Student: The site on this target, an Mth938-like domain-containing protein, features a loop glycine, a patch of bare backbone between a phenylalanine and an arginine.

The target sequence is: MLTDKPSPKIDDFRFGRIIINNKPYHHDVIIFPDHIKPNWRRKEGHMLYVEDLEEVLAYSPDKLIVGCGTFSKMKVPESTLEILKSKGINVVVQKTQEACKTYNQLKQKSNIVAALHLTC

The starting binder, a nanobody, is: QVQLVETGGGLVQPGGSLRLSCTASGFTVSTKDMTWYRQAPGKQRELVAVIFPIENVANYTDSVRGRFTISRDNTKNMVYLQMNSLKPEDTAVYYCNVYGNTSWGQGTQVTVSS

This is the structural model for those sequences.
């Protein structure tokens, strides 16, 4: 257990800052079971298209948790959800504070990825 | 005891600029998350900008990103909000606060009108 490398843990979330494994991030992130993608940028800032999720699709998780911002300003089109479902990925869309809680509750129980928008 | 005094508000034309100041006492601004909020009449107080102590990293709501800049002066124990390209929808009472503090100052009125 001392050498165990568990999934990353979200230690804190505030508007515009997330702390993961004691390291602060100030831009959007994708959390994979074995690494963190910092500085995640989308083609359209307030829209999540499948093209923004290529690494997630390649990883092929059982579940994708989407944090859509503190005020839910990032929208997930139905077309994106349909593509993810067709690839066997269960998608949960929540405000980012709730998405962080869901991720921490589930990270050890399933193969999950979290794509988190930290601001609006 | 924590006190925050906001100044610098006023009447300005659309496209104009103002710099708001927040004078803090009872704590050191350099070690705390400092935030500007605003409240328009009949609306809820909303977050505008935050500055974090490590690396002085700032973040903003989308409606002000690129137009507003939060900063601090640790030698004066002050926080600023530089507001450029002001729009009528920026009209509000502006408040600063420190993370965890539930008391509010009087705020400073910003009115953007032609």
């Amino acid at each position: 257990m001392l050498t165990d490398k568990p999934s990353p843990k979200i230690d804190d979330f505030r508007f515009g800052r997330i702390i993961i494994n004691n390291k602060p991030y100030h831009h959007d992130v994708i959390i994979f079971p074995d690494h963190i993608k910092p500085n995640w940028r989308r083609k359209e800032g307030h829209m999540l298209y499948v093209e923004d999720l290529e690494e997630v699709l390649a990883y092929s998780p059982d579940k994708l948790i989407v944090g859509c911002g503190t005020f839910s300003k990032m929208k997930v089109p139905e077309s994106t959800l349909e593509i993810l479902k067709s690839k066997g990925i269960n998608v949960v869309v929540q405000k980012t504070q709730e998405a962080c809680k869901t991720y921490n509750q589930l990270k050890q129980k399933s193969n999950i990825v979290a794509a988190l928008h930290l601001t609006c | 005891q924590v006190q925050l005094v906001e100044t610098g508000g006023g009447l300005v034309q659309p496209g104009g600029s103002l710099r708001l100041s927040c004078t803090a006492s009872g704590f050191t601004v350099s070690t705390k998350d400092m935030t500007w909020y605003r409240q328009a009449p009949g609306k809820q107080r909303e977050l505008v900008a935050v500055i974090f102590p490590i690396e002085n990293v700032a973040n903003y709501t989308d409606s002000v990103r690129g137009r507003f800049t939060i900063s601090r002066d640790n030698t004066k124990n002050m926080v600023y909000l530089q507001m450029n390209s002001l729009k009528p929808e920026d009209t509000a009472v502006y408040y600063c606060n420190v993370y965890g503090n539930t008391s509010w100052g009087q705020g400073t009125q910003v009115t953007v009108s032609s």

How do they meet?

Tutor: The structures and outcomes here are all computed, and none is measured. Numbering runs sequentially along each chain, not by an antibody scheme.

That glycine is target G16. Binder F52 rests against it and target R17 and H26, while binder N59 hydrogen bonds to the backbone of G16 and H26 and touches target T119. Binder D33 forms salt bridges with target R14 and R17, both on strands. Binder L47, V57 and Y99 lean on target F15, H26 and R14, respectively. Binder D62 hydrogen bonds to target H46 and touches target C120.

Student: What does F52N, in CDR2, do?

Tutor: It is disfavored by the calculation. The phenylalanine lies against target G16, R17 and H26, and with asparagine the binder has no reliable placement. A small polar amide probably cannot cover that surface as a flat ring does.

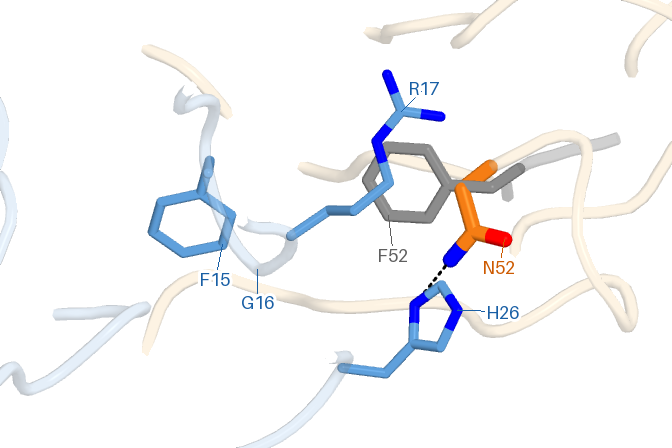
Binder swap F52N is shown with the old side chain in gray, the new one in orange and target F15, G16, R17 and H26 in blue. Only one of the repeated predictions is pictured each time, with dashes for its possible hydrogen bonds; a bond that most other predictions lack is treated as absent in the text.

Student: And I54P, further along that loop?

Tutor: That is a predicted gain, and the mutant becomes the running best. Neither isoleucine nor proline keeps a lasting contact with the target, so contacts don't explain it. Proline may restrict the loop to a useful shape.

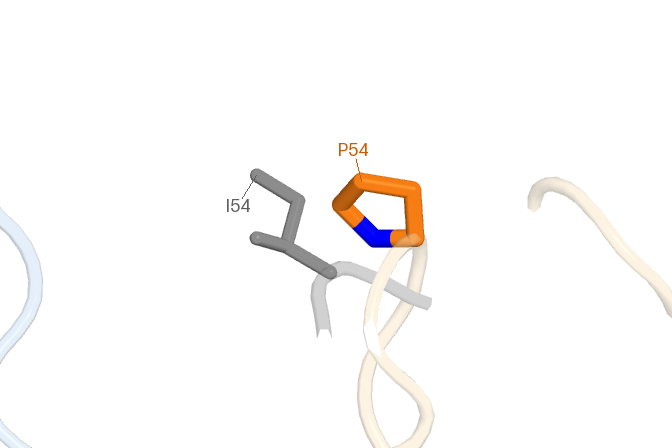
Binder swap I54P is shown, with no target residue near enough to draw.

Student: How does D33Y fare, in CDR1?

Tutor: It brings a large predicted loss. Aspartate pairs with the positive charges of target R14 and R17, whereas the tyrosine mutant cannot be placed with confidence. Lost charge and added bulk could both contribute.

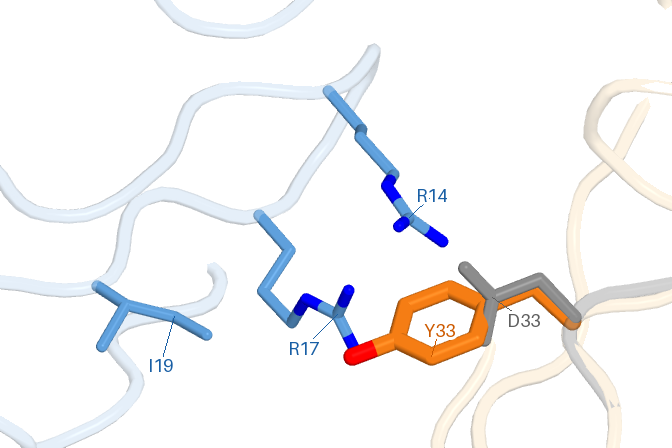
Binder swap D33Y is laid onto the earlier design's pose beside target R14, R17 and I19.

Student: What about N59D, in CDR2?

Tutor: The calculation strongly disfavors it. Asparagine hydrogen bonds to the backbone of target G16 and H26, and no dependable complex emerges with aspartate. Their shapes are similar, but aspartate lacks the amide's hydrogen bond donor and may put a negative charge against backbone oxygens.

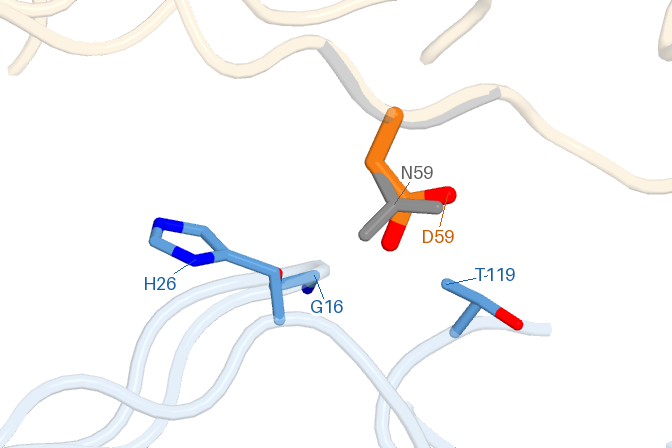
Binder swap N59D is overlaid on the earlier design's pose with target G16, H26 and T119.

Student: What happens with F52T?

Tutor: There is a large predicted loss. The ring's contacts with target G16, R17 and H26 give way to an uncertain placement. Threonine is short and branches near the backbone, so it probably cannot span the same patch.

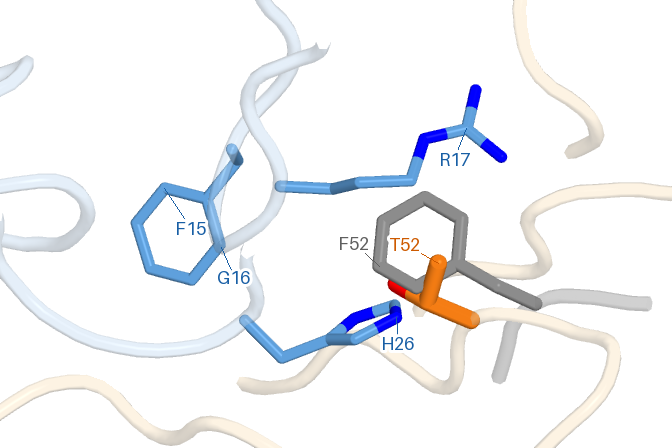
Binder swap F52T appears with target F15, G16, R17 and H26.

Student: And Y99W, over in CDR3?

Tutor: It is disfavored by the calculation, so tyrosine stays. Tyrosine lies against target R14, and tryptophan keeps that contact while also reaching target F15. The contacts don't account for the loss, but they show that touching more of the target need not improve a design.

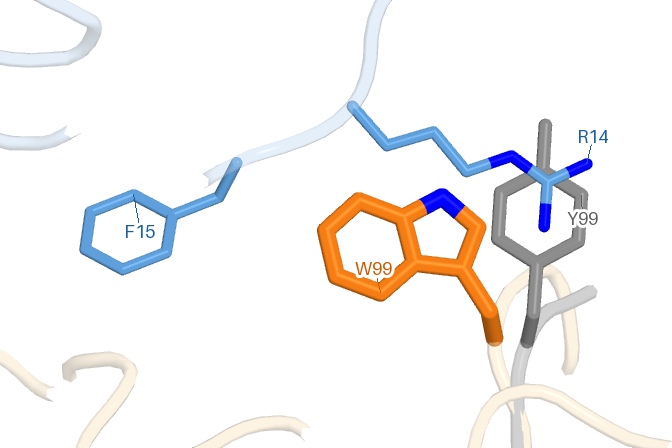
Binder swap Y99W is drawn beside target R14 and F15.

Student: What comes of N56D, in CDR2?

Tutor: The calculation favors it, and it joins I54P in the running best. Neither residue holds a steady contact with the target. Extra negative charge might suit a site bearing two arginines, but no direct pairing supports that inference.

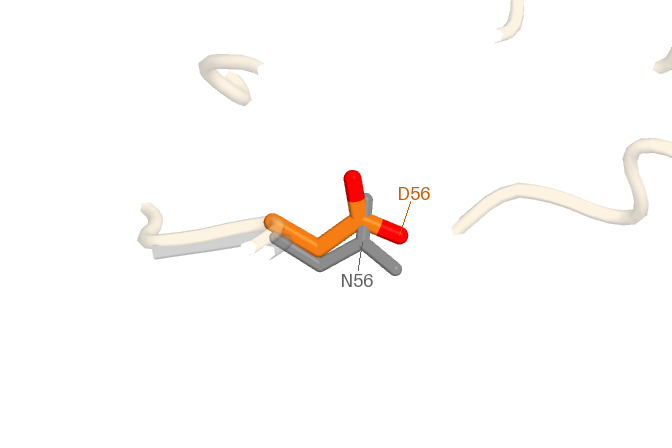
Binder swap N56D is shown, with no target residue within drawing range.

Student: How does F52M compare with that design?

Tutor: It is strongly disfavored by the calculation. In the running best, the ring sits against target R14, G16 and R17, while the methionine mutant finds no convincing position. Methionine is hydrophobic but flexible, which suggests that greasiness alone is not enough here.

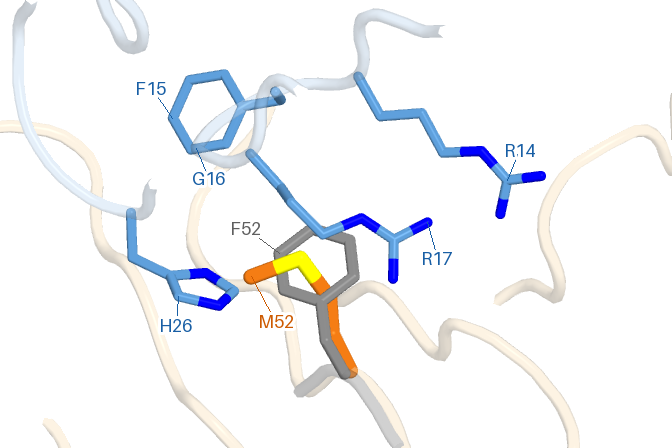
Binder swap F52M is shown among target R14, F15, G16, R17 and H26.

Student: And F52I?

Tutor: That too is a large predicted loss, with no trustworthy arrangement replacing the ring's contacts with target R14, G16 and R17. Polar, flexible and branched replacements all lose to phenylalanine. A plausible common reason is that a flat aromatic face fits over glycine and alongside arginines as they cannot.

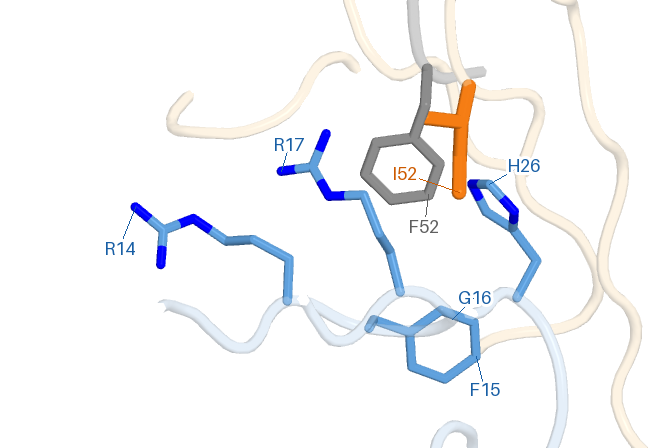
Binder swap F52I is shown among target R14, F15, G16, R17 and H26.

Student: What does V57A do, also in CDR2?

Tutor: It gives a predicted gain and is carried forward. Alanine touches target H26, as valine does. Elsewhere, binder E55 now rests against H26 and hydrogen bonds to it, while binder F52 loses contact with target R14. The smaller side chain may let the loop settle differently around the histidine.

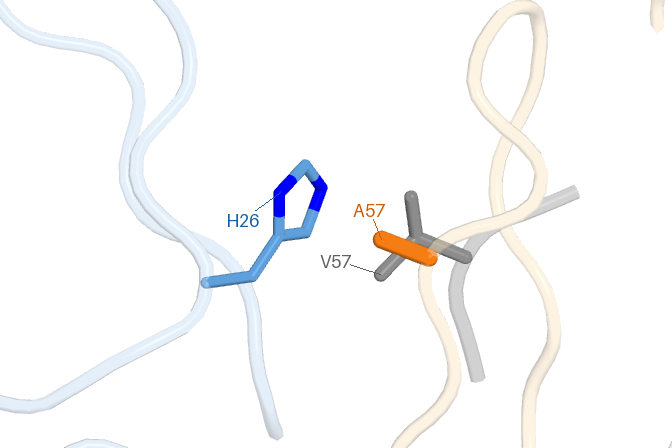
Binder swap V57A is drawn next to target H26.

Student: How about D33E?

Tutor: It is favored by the calculation and enters the running best. Aspartate bridges to both target R14 and R17, but glutamate pairs with R14 alone. Binder F52 regains its contact with R14, and binder E55 stops packing against target H26. The longer acid may offer better geometry while keeping the charge, though the contacts alone don't settle why it wins.

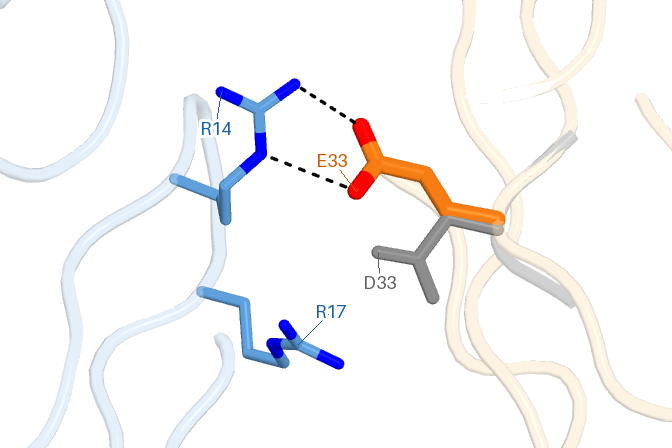
Binder swap D33E appears with target R14 and R17.

Student: What is the outcome for N59T?

Tutor: It comes out as a large predicted loss. Asparagine hydrogen bonds to the backbone of target G16 and H26 and nestles against G16 and target T119. Threonine touches target F15 and G16 but makes neither bond. Together with N59D, this suggests that the position needs both the reach and the chemistry of the amide.

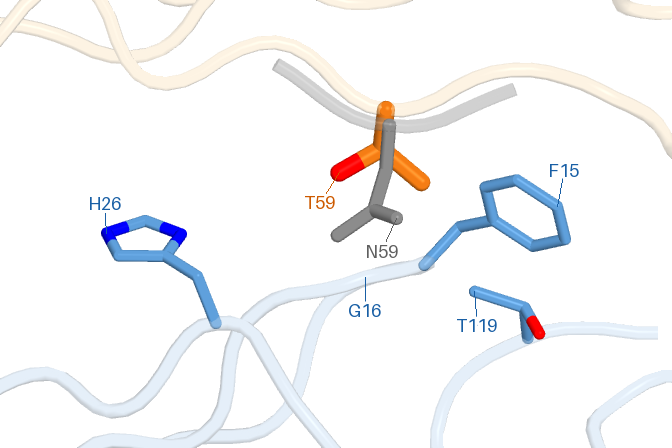
Binder swap N59T is shown with target F15, G16, H26 and T119.

Student: And P53A, in CDR2?

Tutor: The calculation favors this mutant, making it the running best. Proline has no lasting target contact, whereas the alanine's backbone hydrogen bonds to target R17. Binder E55 gains a salt bridge with R17 and packs against target H26 again, and binder T61, in the framework, meets target C120. Removing the proline ring probably lets the backbone adjust, with effects beyond the swapped residue.

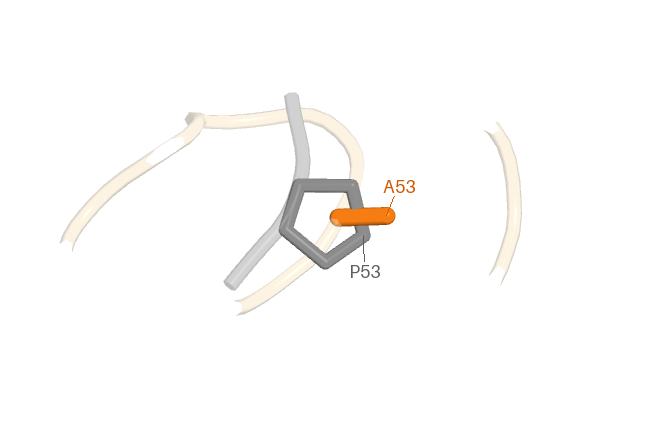
Binder swap P53A is shown in close-up, with no target residue drawn.

Student: What if A57V restores the valine in this design?

Tutor: The calculation is about neutral on it, so alanine stays. Both side chains touch target H26. Alanine's earlier advantage therefore seems to depend on its surroundings, which now include D33E and P53A.

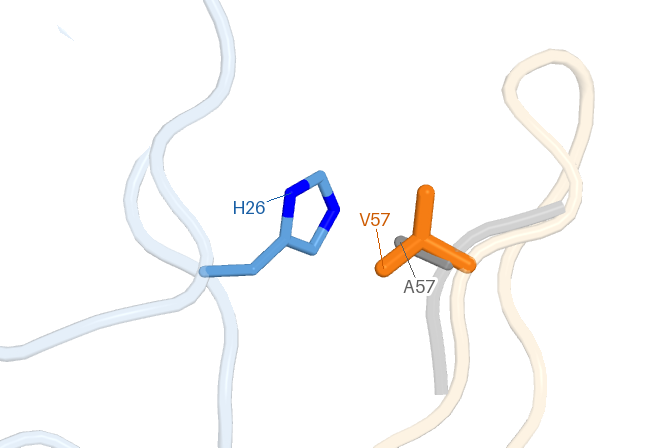
Binder swap A57V is drawn next to target H26.

Student: What does V50D do, at the start of CDR2?

Tutor: It is strongly disfavored by the calculation. Valine only grazes target F15, yet the aspartate mutant has no reliable placement. A charge may be costly beside that hydrophobic ring, or valine may support the nanobody's own structure.

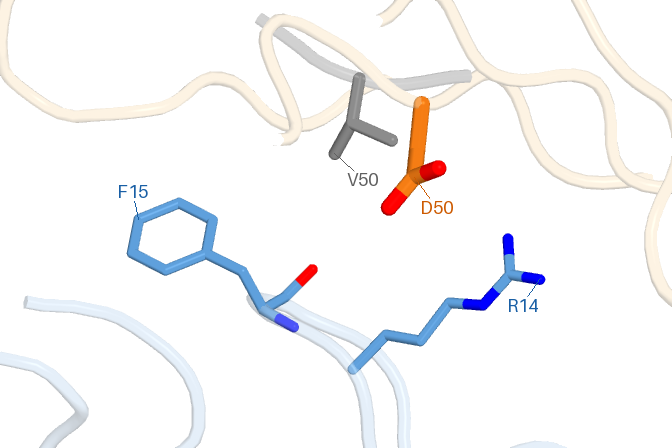
Binder swap V50D appears with target R14 and F15.

Student: And A57L?

Tutor: The result is a large predicted loss. Alanine fits against target H26, while leucine leaves the complex uncertain. Since alanine and valine are both accommodated, leucine probably exceeds the available room.

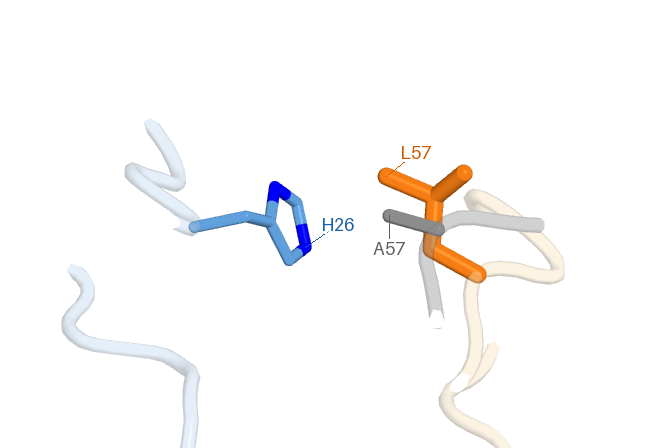
Binder swap A57L is drawn next to target H26.

Student: Which design is best overall?

Tutor: It is the one carrying D33E+P53A+I54P+N56D+V57A, a large predicted gain over the start, with a confidently modelled interface.

Its sequence is: QVQLVETGGGLVQPGGSLRLSCTASGFTVSTKEMTWYRQAPGKQRELVAVIFAPEDAANYTDSVRGRFTISRDNTKNMVYLQMNSLKPEDTAVYYCNVYGNTSWGQGTQVTVSS

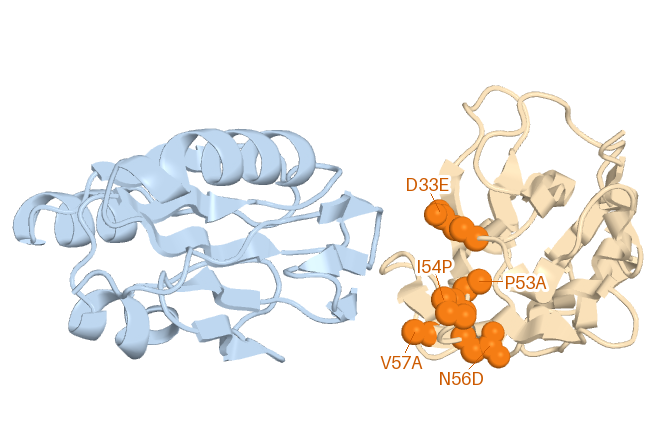
The whole final complex shows the target in pale blue and the binder in pale orange, with side chains that differ from the start as orange spheres.

Student: So what does this target want from a binder?

Tutor: The predictions favor an interface built mainly on CDR2. Binder F52 supplies a flat ring against target R14, G16, R17 and H26, and binder N59 supplies a neutral amide for the target's backbone. Acids meet the arginines, with binder E33 pairing with target R14 and binder E55 with target R17.

Around these, the calculation prefers alanine at binder position 53, where the backbone bonds to target R17, a small side chain at 57, and tyrosine over tryptophan at 99. Binder P54 and D56 are favored without steady target contacts. Binder framework residues L47, T61 and D62 extend the interface over target F15, H46 and C120, although no swap tests them or E55 directly.

The predictions argue against replacing the binder's ring at 52 with a nonaromatic side chain, giving up the amide at 59, trading the acid at 33 for tyrosine, putting an acid at 50, or crowding target H26 with leucine at 57.